# A nanobody against archaeal ribosomal protein S8

A tyrosine at the end of a helix, next to an arginine, marks this site on 30S ribosomal protein S8 from a Candidatus Aenigmatarchaeota archaeon. Neighboring loops and a second helix complete the surface facing the nanobody. All structures and binding changes described here came from computation, not experiment.

Target: MSRDTLGEGLTKIRNAENAGHKKCVVKGSKLLKAVLEVMQRYGYVGDLKVIESVPKLIEVELLGKINYCKAIKPRFSVGKNEFVKYEKRFLPGSDIGILIVSTSKGIMSHHEAKKLGIGGKLLAYVY

Starting nanobody: QVQLVESGGGSVQPGESLRLSCQASGRLSDFIQVAWYRQAPGKQRELVARITMQGITNYGDSAWGRFTISRDNTRNTVYLQMTSLNVEDTAVYYCNGLRLVVSSDEPYEHYWGRGTQVTVSS

The predicted pose of the binder on its target:
Amino acid sequence: MSRDTLGEGLTKIRNAENAGHKKCVVKGSKLLKAVLEVMQRYGYVGDLKVIESVPKLIEVELLGKINYCKAIKPRFSVGKNEFVKYEKRFLPGSDIGILIVSTSKGIMSHHEAKKLGIGGKLLAYVY
Amino acid sequence: QVQLVESGGGSVQPGESLRLSCQASGRLSDFIQVAWYRQAPGKQRELVARITMQGITNYGDSAWGRFTISRDNTRNTVYLQMTSLNVEDTAVYYCNGLRLVVSSDEPYEHYWGRGTQVTVSS
Repeated sequence: MSRDTLGEGLTKIRNAENAGHKKCVVKGSKLLKAVLEVMQRYGYVGDLKVIESVPKLIEVELLGKINYCKAIKPRFSVGKNEFVKYEKRFLPGSDIGILIVSTSKGIMSHHEAKKLGIGGKLLAYVY
Repeated sequence: QVQLVESGGGSVQPGESLRLSCQASGRLSDFIQVAWYRQAPGKQRELVARITMQGITNYGDSAWGRFTISRDNTRNTVYLQMTSLNVEDTAVYYCNGLRLVVSSDEPYEHYWGRGTQVTVSS
């Protein structure tokens, strides 16, 4: 069975948020941590603690600010001028939520990518 | 150079209110988030409140539902409205911001203000 750490991690976080938990522990990966760091700087999650275990874990502080989050499959390639199409597809409004994008300059929100004038591959969304 | 400047601190009596301001010298809309932290003597700096570019607010335990953070992009200012102040709120309050910068190598810059003193005493 193929493991999708990003998808499984975000699903676990969404379920824990809906259950009103204050913390959630997910399997760690470099990709998931980078996505969580974007979510953190936009206020969707709080502190992130990496637990150096086998397997590596990430403890995520939950703030009650996530209405929905999900990994995007497939990881659509998006040009620098194409973000509006995917904002309309995945987000409830033009200024609500973020798309999380893998770019040549790192993993960031679509707001950051637009400001930098770059595109990338869509990884996830949160609102 | 972009700076964050706090104002509105001072001395008040318990039960009174203060409004702190954090003014950005650049465009506030370039900040992904702005937060208020505070540090009392002998204690670690702690989060009081945070507001993000999307308007999401987070409050530290010390706020106790008494504080409200807001942002006004037209005035390039983030406010912390503090009500029902008590002696335990005495601290230096710091504005912190994470700014998105269009540069070739590092798109993020962290900024700290110098702080503003809030003193609550009878």

Numbering is sequential along each chain, not by an antibody scheme. Mutations were always in the nanobody, and each variant was compared with its parent, the best design up to that point.

## CDR3 and the K115 helix

L100I + V102I changed two CDR3 residues that lay against the target's K115, with L100 also touching E112. The variant underperformed the starting design in silico by a wide margin. Both isoleucines kept these contacts and I100 added L116, while the binder's N58 lost the target's L63. The contacts did not explain so large a drop.

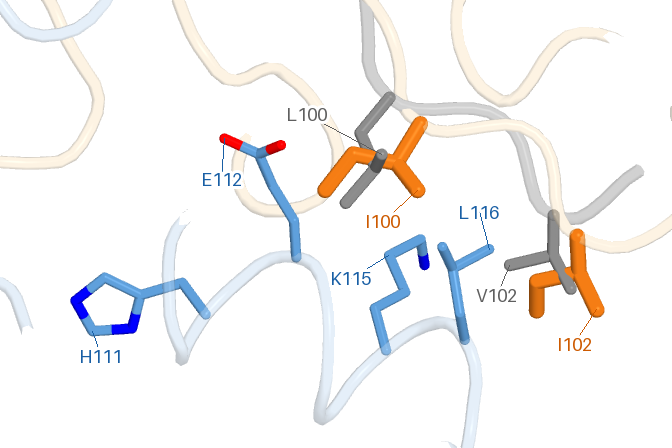
L100I + V102I beside target E112, K115 and L116, with old side chains gray, new ones orange and target residues blue. Dashes in these pictures mark polar contacts in a single prediction; the discussion ignores those that don't recur across predictions.

V102Q placed an amide where valine had packed on the target's K115. It underperformed in silico. Glutamine only grazed K115 and L116, and the binder's N58 again left L63. A polar group may be a poor partner for the hydrocarbon stem of a lysine.

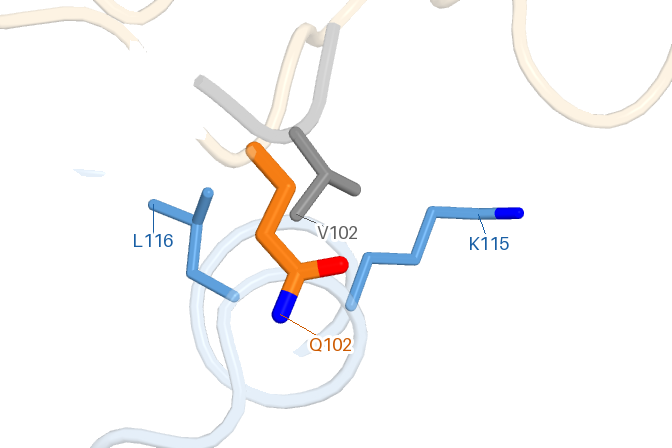
V102Q with target K115 and L116.

## CDR2 beside Y42 and H111

M53E + Q54E made two CDR2 residues acidic. Both had packed on the target's Y42; M53 also touched H111, while Q54 hydrogen-bonded to H111 and the G97 backbone. In silico, the pair underperformed badly. No reliable pose emerged, perhaps because partly burying two charges near the target's D95 was costly.

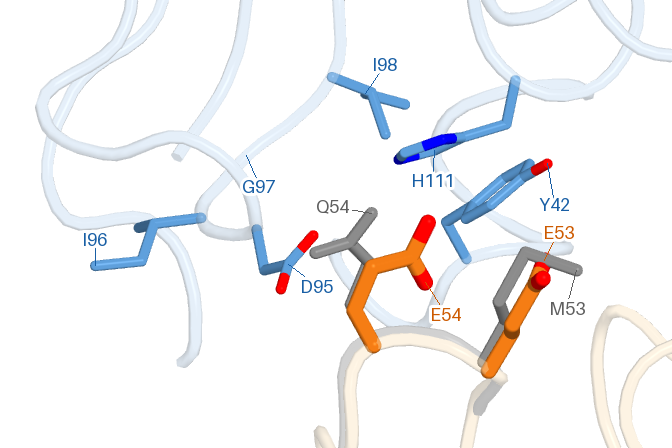
M53E + Q54E laid onto the parent's pose, near target Y42, D95, G97 and H111.

Q54N shortened that same hydrogen-bonding side chain by a methylene. This variant outperformed in silico and became the parent. Asparagine gave up packing on the target's Y42 but kept the bonds to G97 and H111 and added one to the D95 backbone. The binder's N58 traded L63 for a bond to the target's G43 backbone. The shorter amide probably fitted these polar groups better.

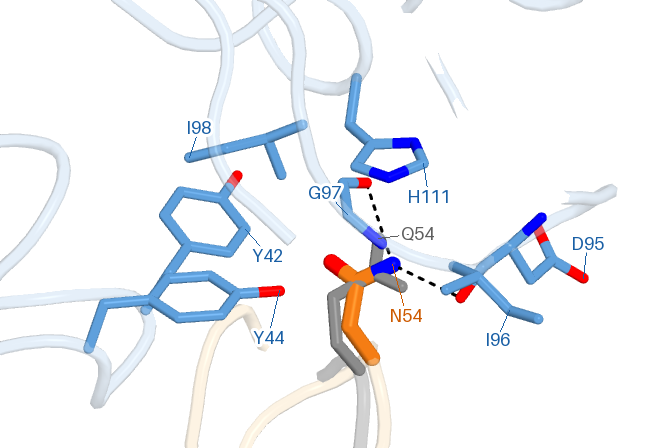
Q54N among target Y42, D95, G97 and H111.

## Around R41 and the CDR3 flank

L98Y put an aromatic ring where CDR3 leucine had rested on the target's R41. The result strongly underperformed the parent in silico. Tyrosine hardly reached R41, and the binder's N58 lost its bond to G43. Rings often stack well on arginine, but this position apparently suited the smaller aliphatic shape.

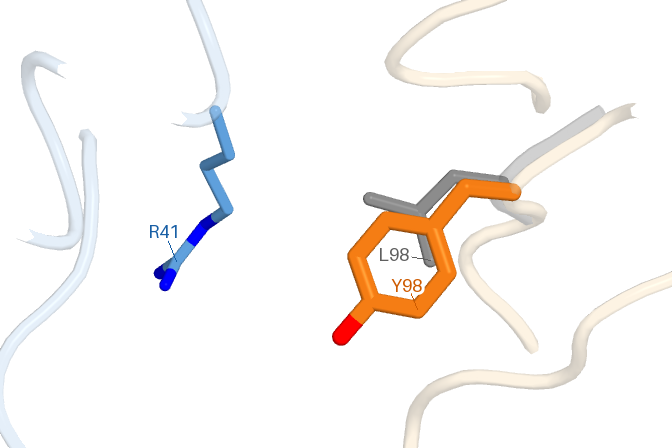
L98Y next to target R41.

Q33Y + P107L replaced a glutamine that only brushed the target's R41 and a proline with no stable contact in this parent. Together they outperformed in silico, and both were kept. Y33 packed on R41 and L107 on the target's K105 and L116, although the hydrogen bonds to D95 and G43 disappeared. Added packing plausibly outweighed those losses, but neither mutation was tested alone.

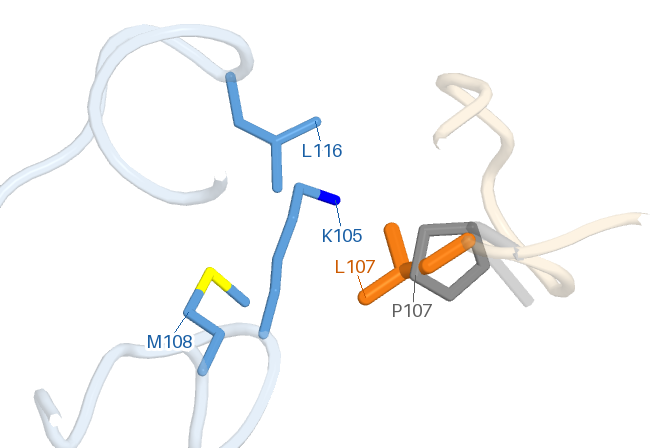
P107L with target K105, M108 and L116.

## The Y42 turn and the edges of the site

T52A + I56V + V101L trimmed two CDR2 residues and enlarged one in CDR3. T52 had touched the target's Y42, I56 had covered G43, Y44 and K65, and V101 had no lasting partner. The triple variant outperformed in silico, making it the next parent.

A52 still met Y42, V56 released K65, and L101 just skimmed L116. Elsewhere, the binder's R50 and N58 gained hydrogen bonds to the target backbone at R41 and G43, respectively, and N54 packed on Y42. Smaller side chains may have let CDR2 settle closer, though the credit belonged to the set.

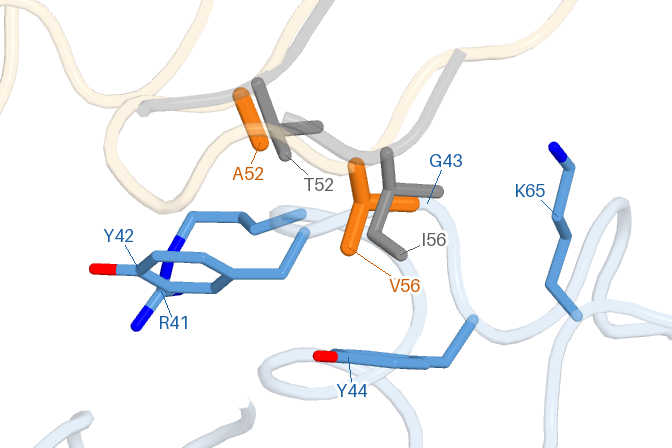
T52A + I56V against target Y42, G43, Y44 and K65.

S29E altered a CDR1 residue whose backbone hydrogen-bonded to the target's K115. It ran level with the parent in silico and was not kept. The backbone bond persisted without a new salt bridge, suggesting that the side chain mattered little.

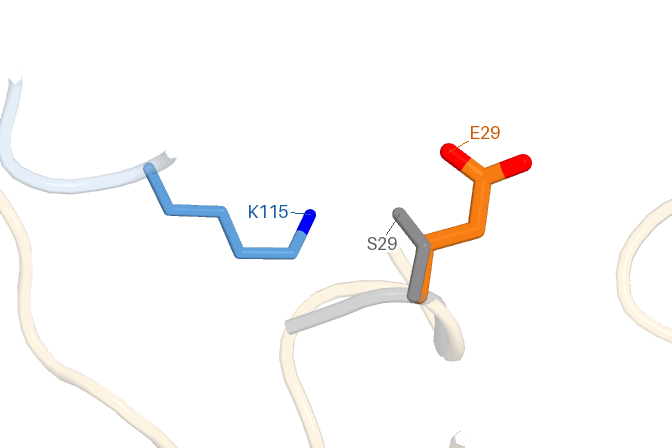
S29E near target K115.

N54Y + L107E replaced the asparagine, which by then touched the target's Y42 and hydrogen-bonded to Y44, and the leucine spanning K105 and L116. This combination underperformed heavily in silico. Y54 lay against D95 and H111 instead, and the binder's M53 lost Y42 and H111. E107 formed a salt bridge with K105 but left L116, and the binder's R50 lost its bond to R41. The ring may have crowded CDR2, and the new ion pair did not rescue the variant.

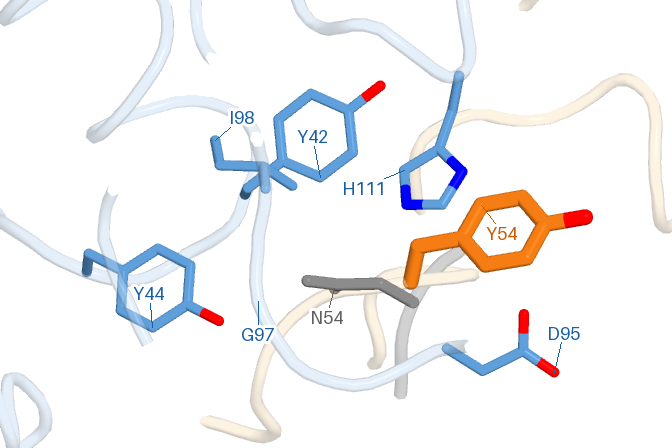
N54Y with target Y42, Y44, D95 and H111.

N58A + L107Q removed the amide bonded to the target's G43 backbone and made the leucine on K105 and L116 polar. In silico, the variant underperformed by a large margin. A58 scarcely met L63, Q107 retained only K105, and the binder's R50 and Y108 each lost a contact with R41. Weakening either end of the interface could have been responsible.

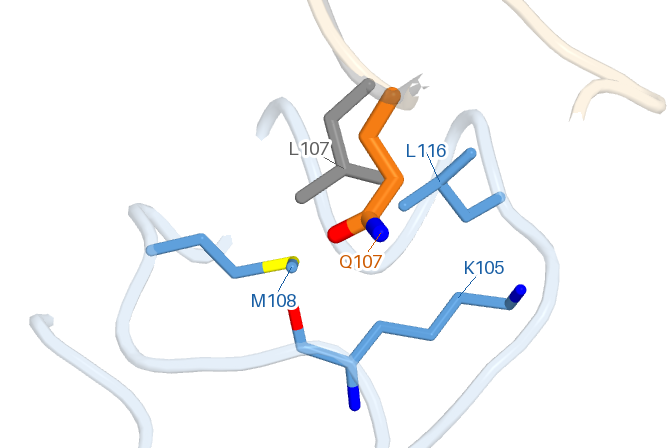
L107Q beside target K105 and L116.

A52V enlarged the alanine resting on the target's Y42. It underperformed the parent in silico. Valine still touched the ring, but the binder's N54 no longer did. Space there seemed too tight for a branched side chain, consistent with the earlier gain in the variant that removed threonine.

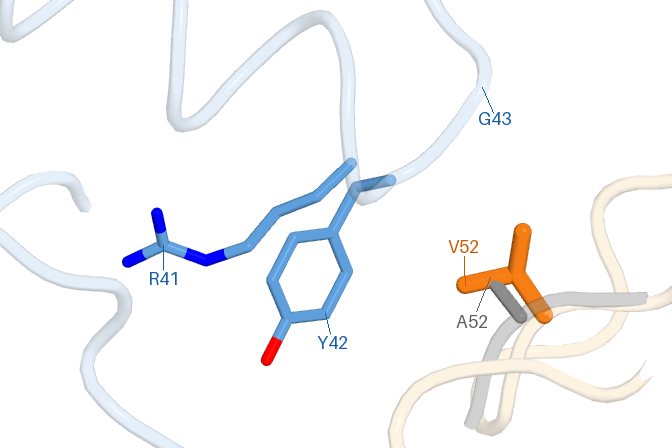
A52V against target R41, Y42 and G43.

## The L116 patch and the R41 helix

T57R + L100M + L107F changed a threonine bonded through its backbone to the target's K65, and two leucines: L100 on E112, K115 and L116, and L107 on K105 and L116. The set underperformed in silico. R57 and M100 preserved their predecessors' contacts, and the binder's R50 gained packing on R41, but F107 missed L116. That loss was a possible cause, though not an isolated one.

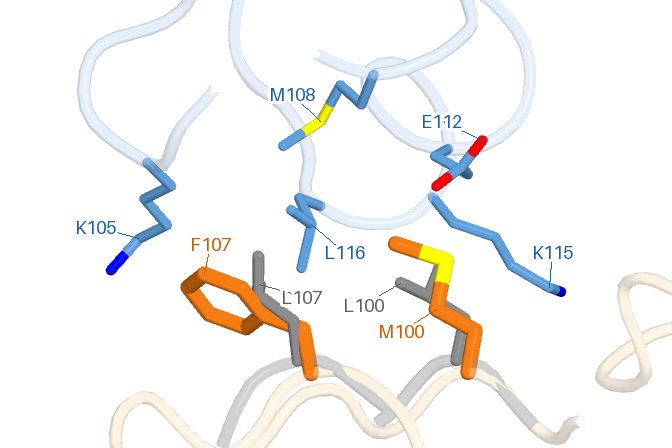
L100M + L107F with target K105, E112, K115 and L116.

D30Y + V102L replaced an aspartate salt-bridged to the target's K115 and a valine now only loosely touching K115 and L116. Performance in silico was essentially unchanged, so the parent stayed. Y30 packed on K115 and L102 on both residues, while the binder's I32 lost R41 and M53 lost Y42. Gains and losses may have cancelled.

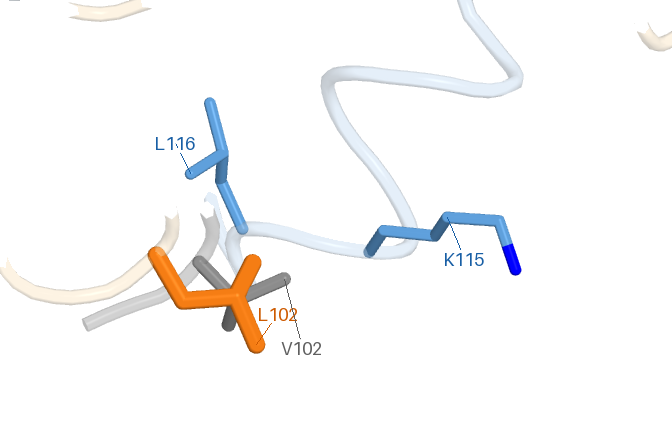
V102L beside target K115 and L116.

I32L + L100N + L107V altered the isoleucine bridging the target's R41, Y42 and E112, along with both leucines on L116. The variant underperformed severely in silico. It had no dependable pose to inspect, but disturbing three hydrophobic contact residues together probably removed too much complementary surface.

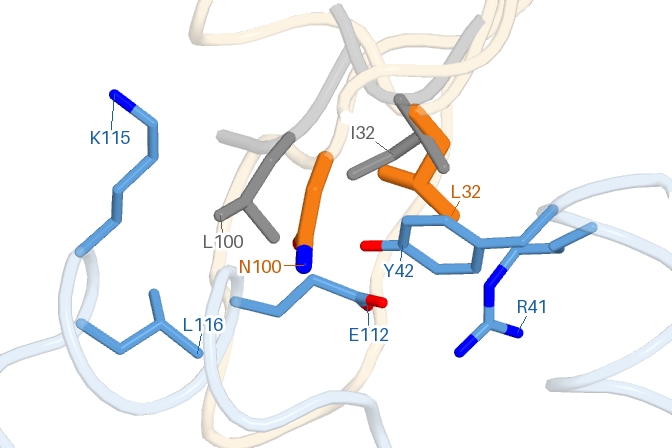
I32L + L100N laid onto the parent's pose, near target R41, Y42, E112, K115 and L116.

R50Y replaced the arginine that hydrogen-bonded to the target's Q40 and R41 backbone. In silico, it greatly underperformed the parent. Tyrosine bonded to the backbone from R41 to G43 and packed on Y42 and G43, but the binder's N54 and N58 lost their packing on those residues. Arginine likely suited the exposed carbonyls at this helix end, whereas the ring displaced its neighbors.

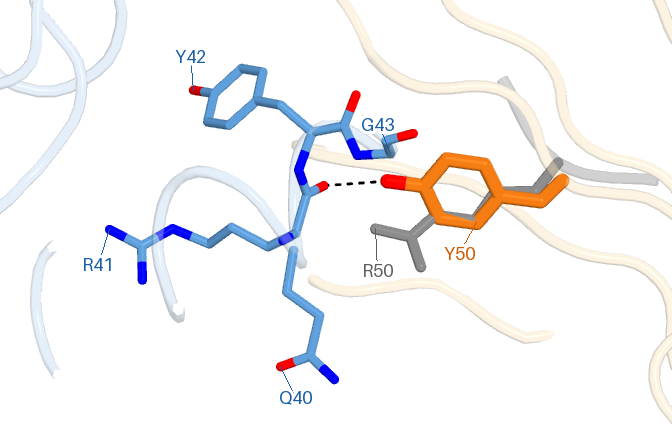
R50Y along target Q40, R41, Y42 and G43.

## What the target wants

The best design carried Q33Y + T52A + Q54N + I56V + V101L + P107L. It far outperformed the start in silico, with a confidently modelled interface.

Final nanobody: QVQLVESGGGSVQPGESLRLSCQASGRLSDFIYVAWYRQAPGKQRELVARIAMNGVTNYGDSAWGRFTISRDNTRNTVYLQMTSLNVEDTAVYYCNGLRLLVSSDELYEHYWGRGTQVTVSS

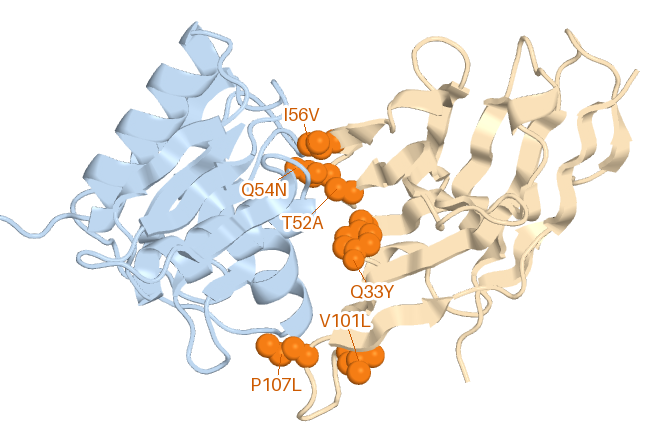
The final complex, with the target pale blue, the binder pale orange and side chains that differ from the start as orange spheres.

Around the target's Y42, the predictions favored a compact CDR2: alanine at 52, a short amide at 54 and arginine at 50 to meet the backbone. M53 and V56 supplied nonpolar packing, and N58 bonded to G43. The target's R41 was covered by the binder's I32, L98 and Y108, the last hydrogen-bonding to both R41 and E112.

On the target's K105, K115 and L116, the predictions favored aliphatic packing, with leucines at binder positions 100 and 107 and a nonpolar residue at 102, although 100 and 107 were only ever changed alongside other positions. Positions 29 and 30 appeared more tolerant. The predictions argued against tyrosine at 50 or 98, valine at 52, paired acids at 53 and 54, and combinations that pulled residue 107 off the target's L116.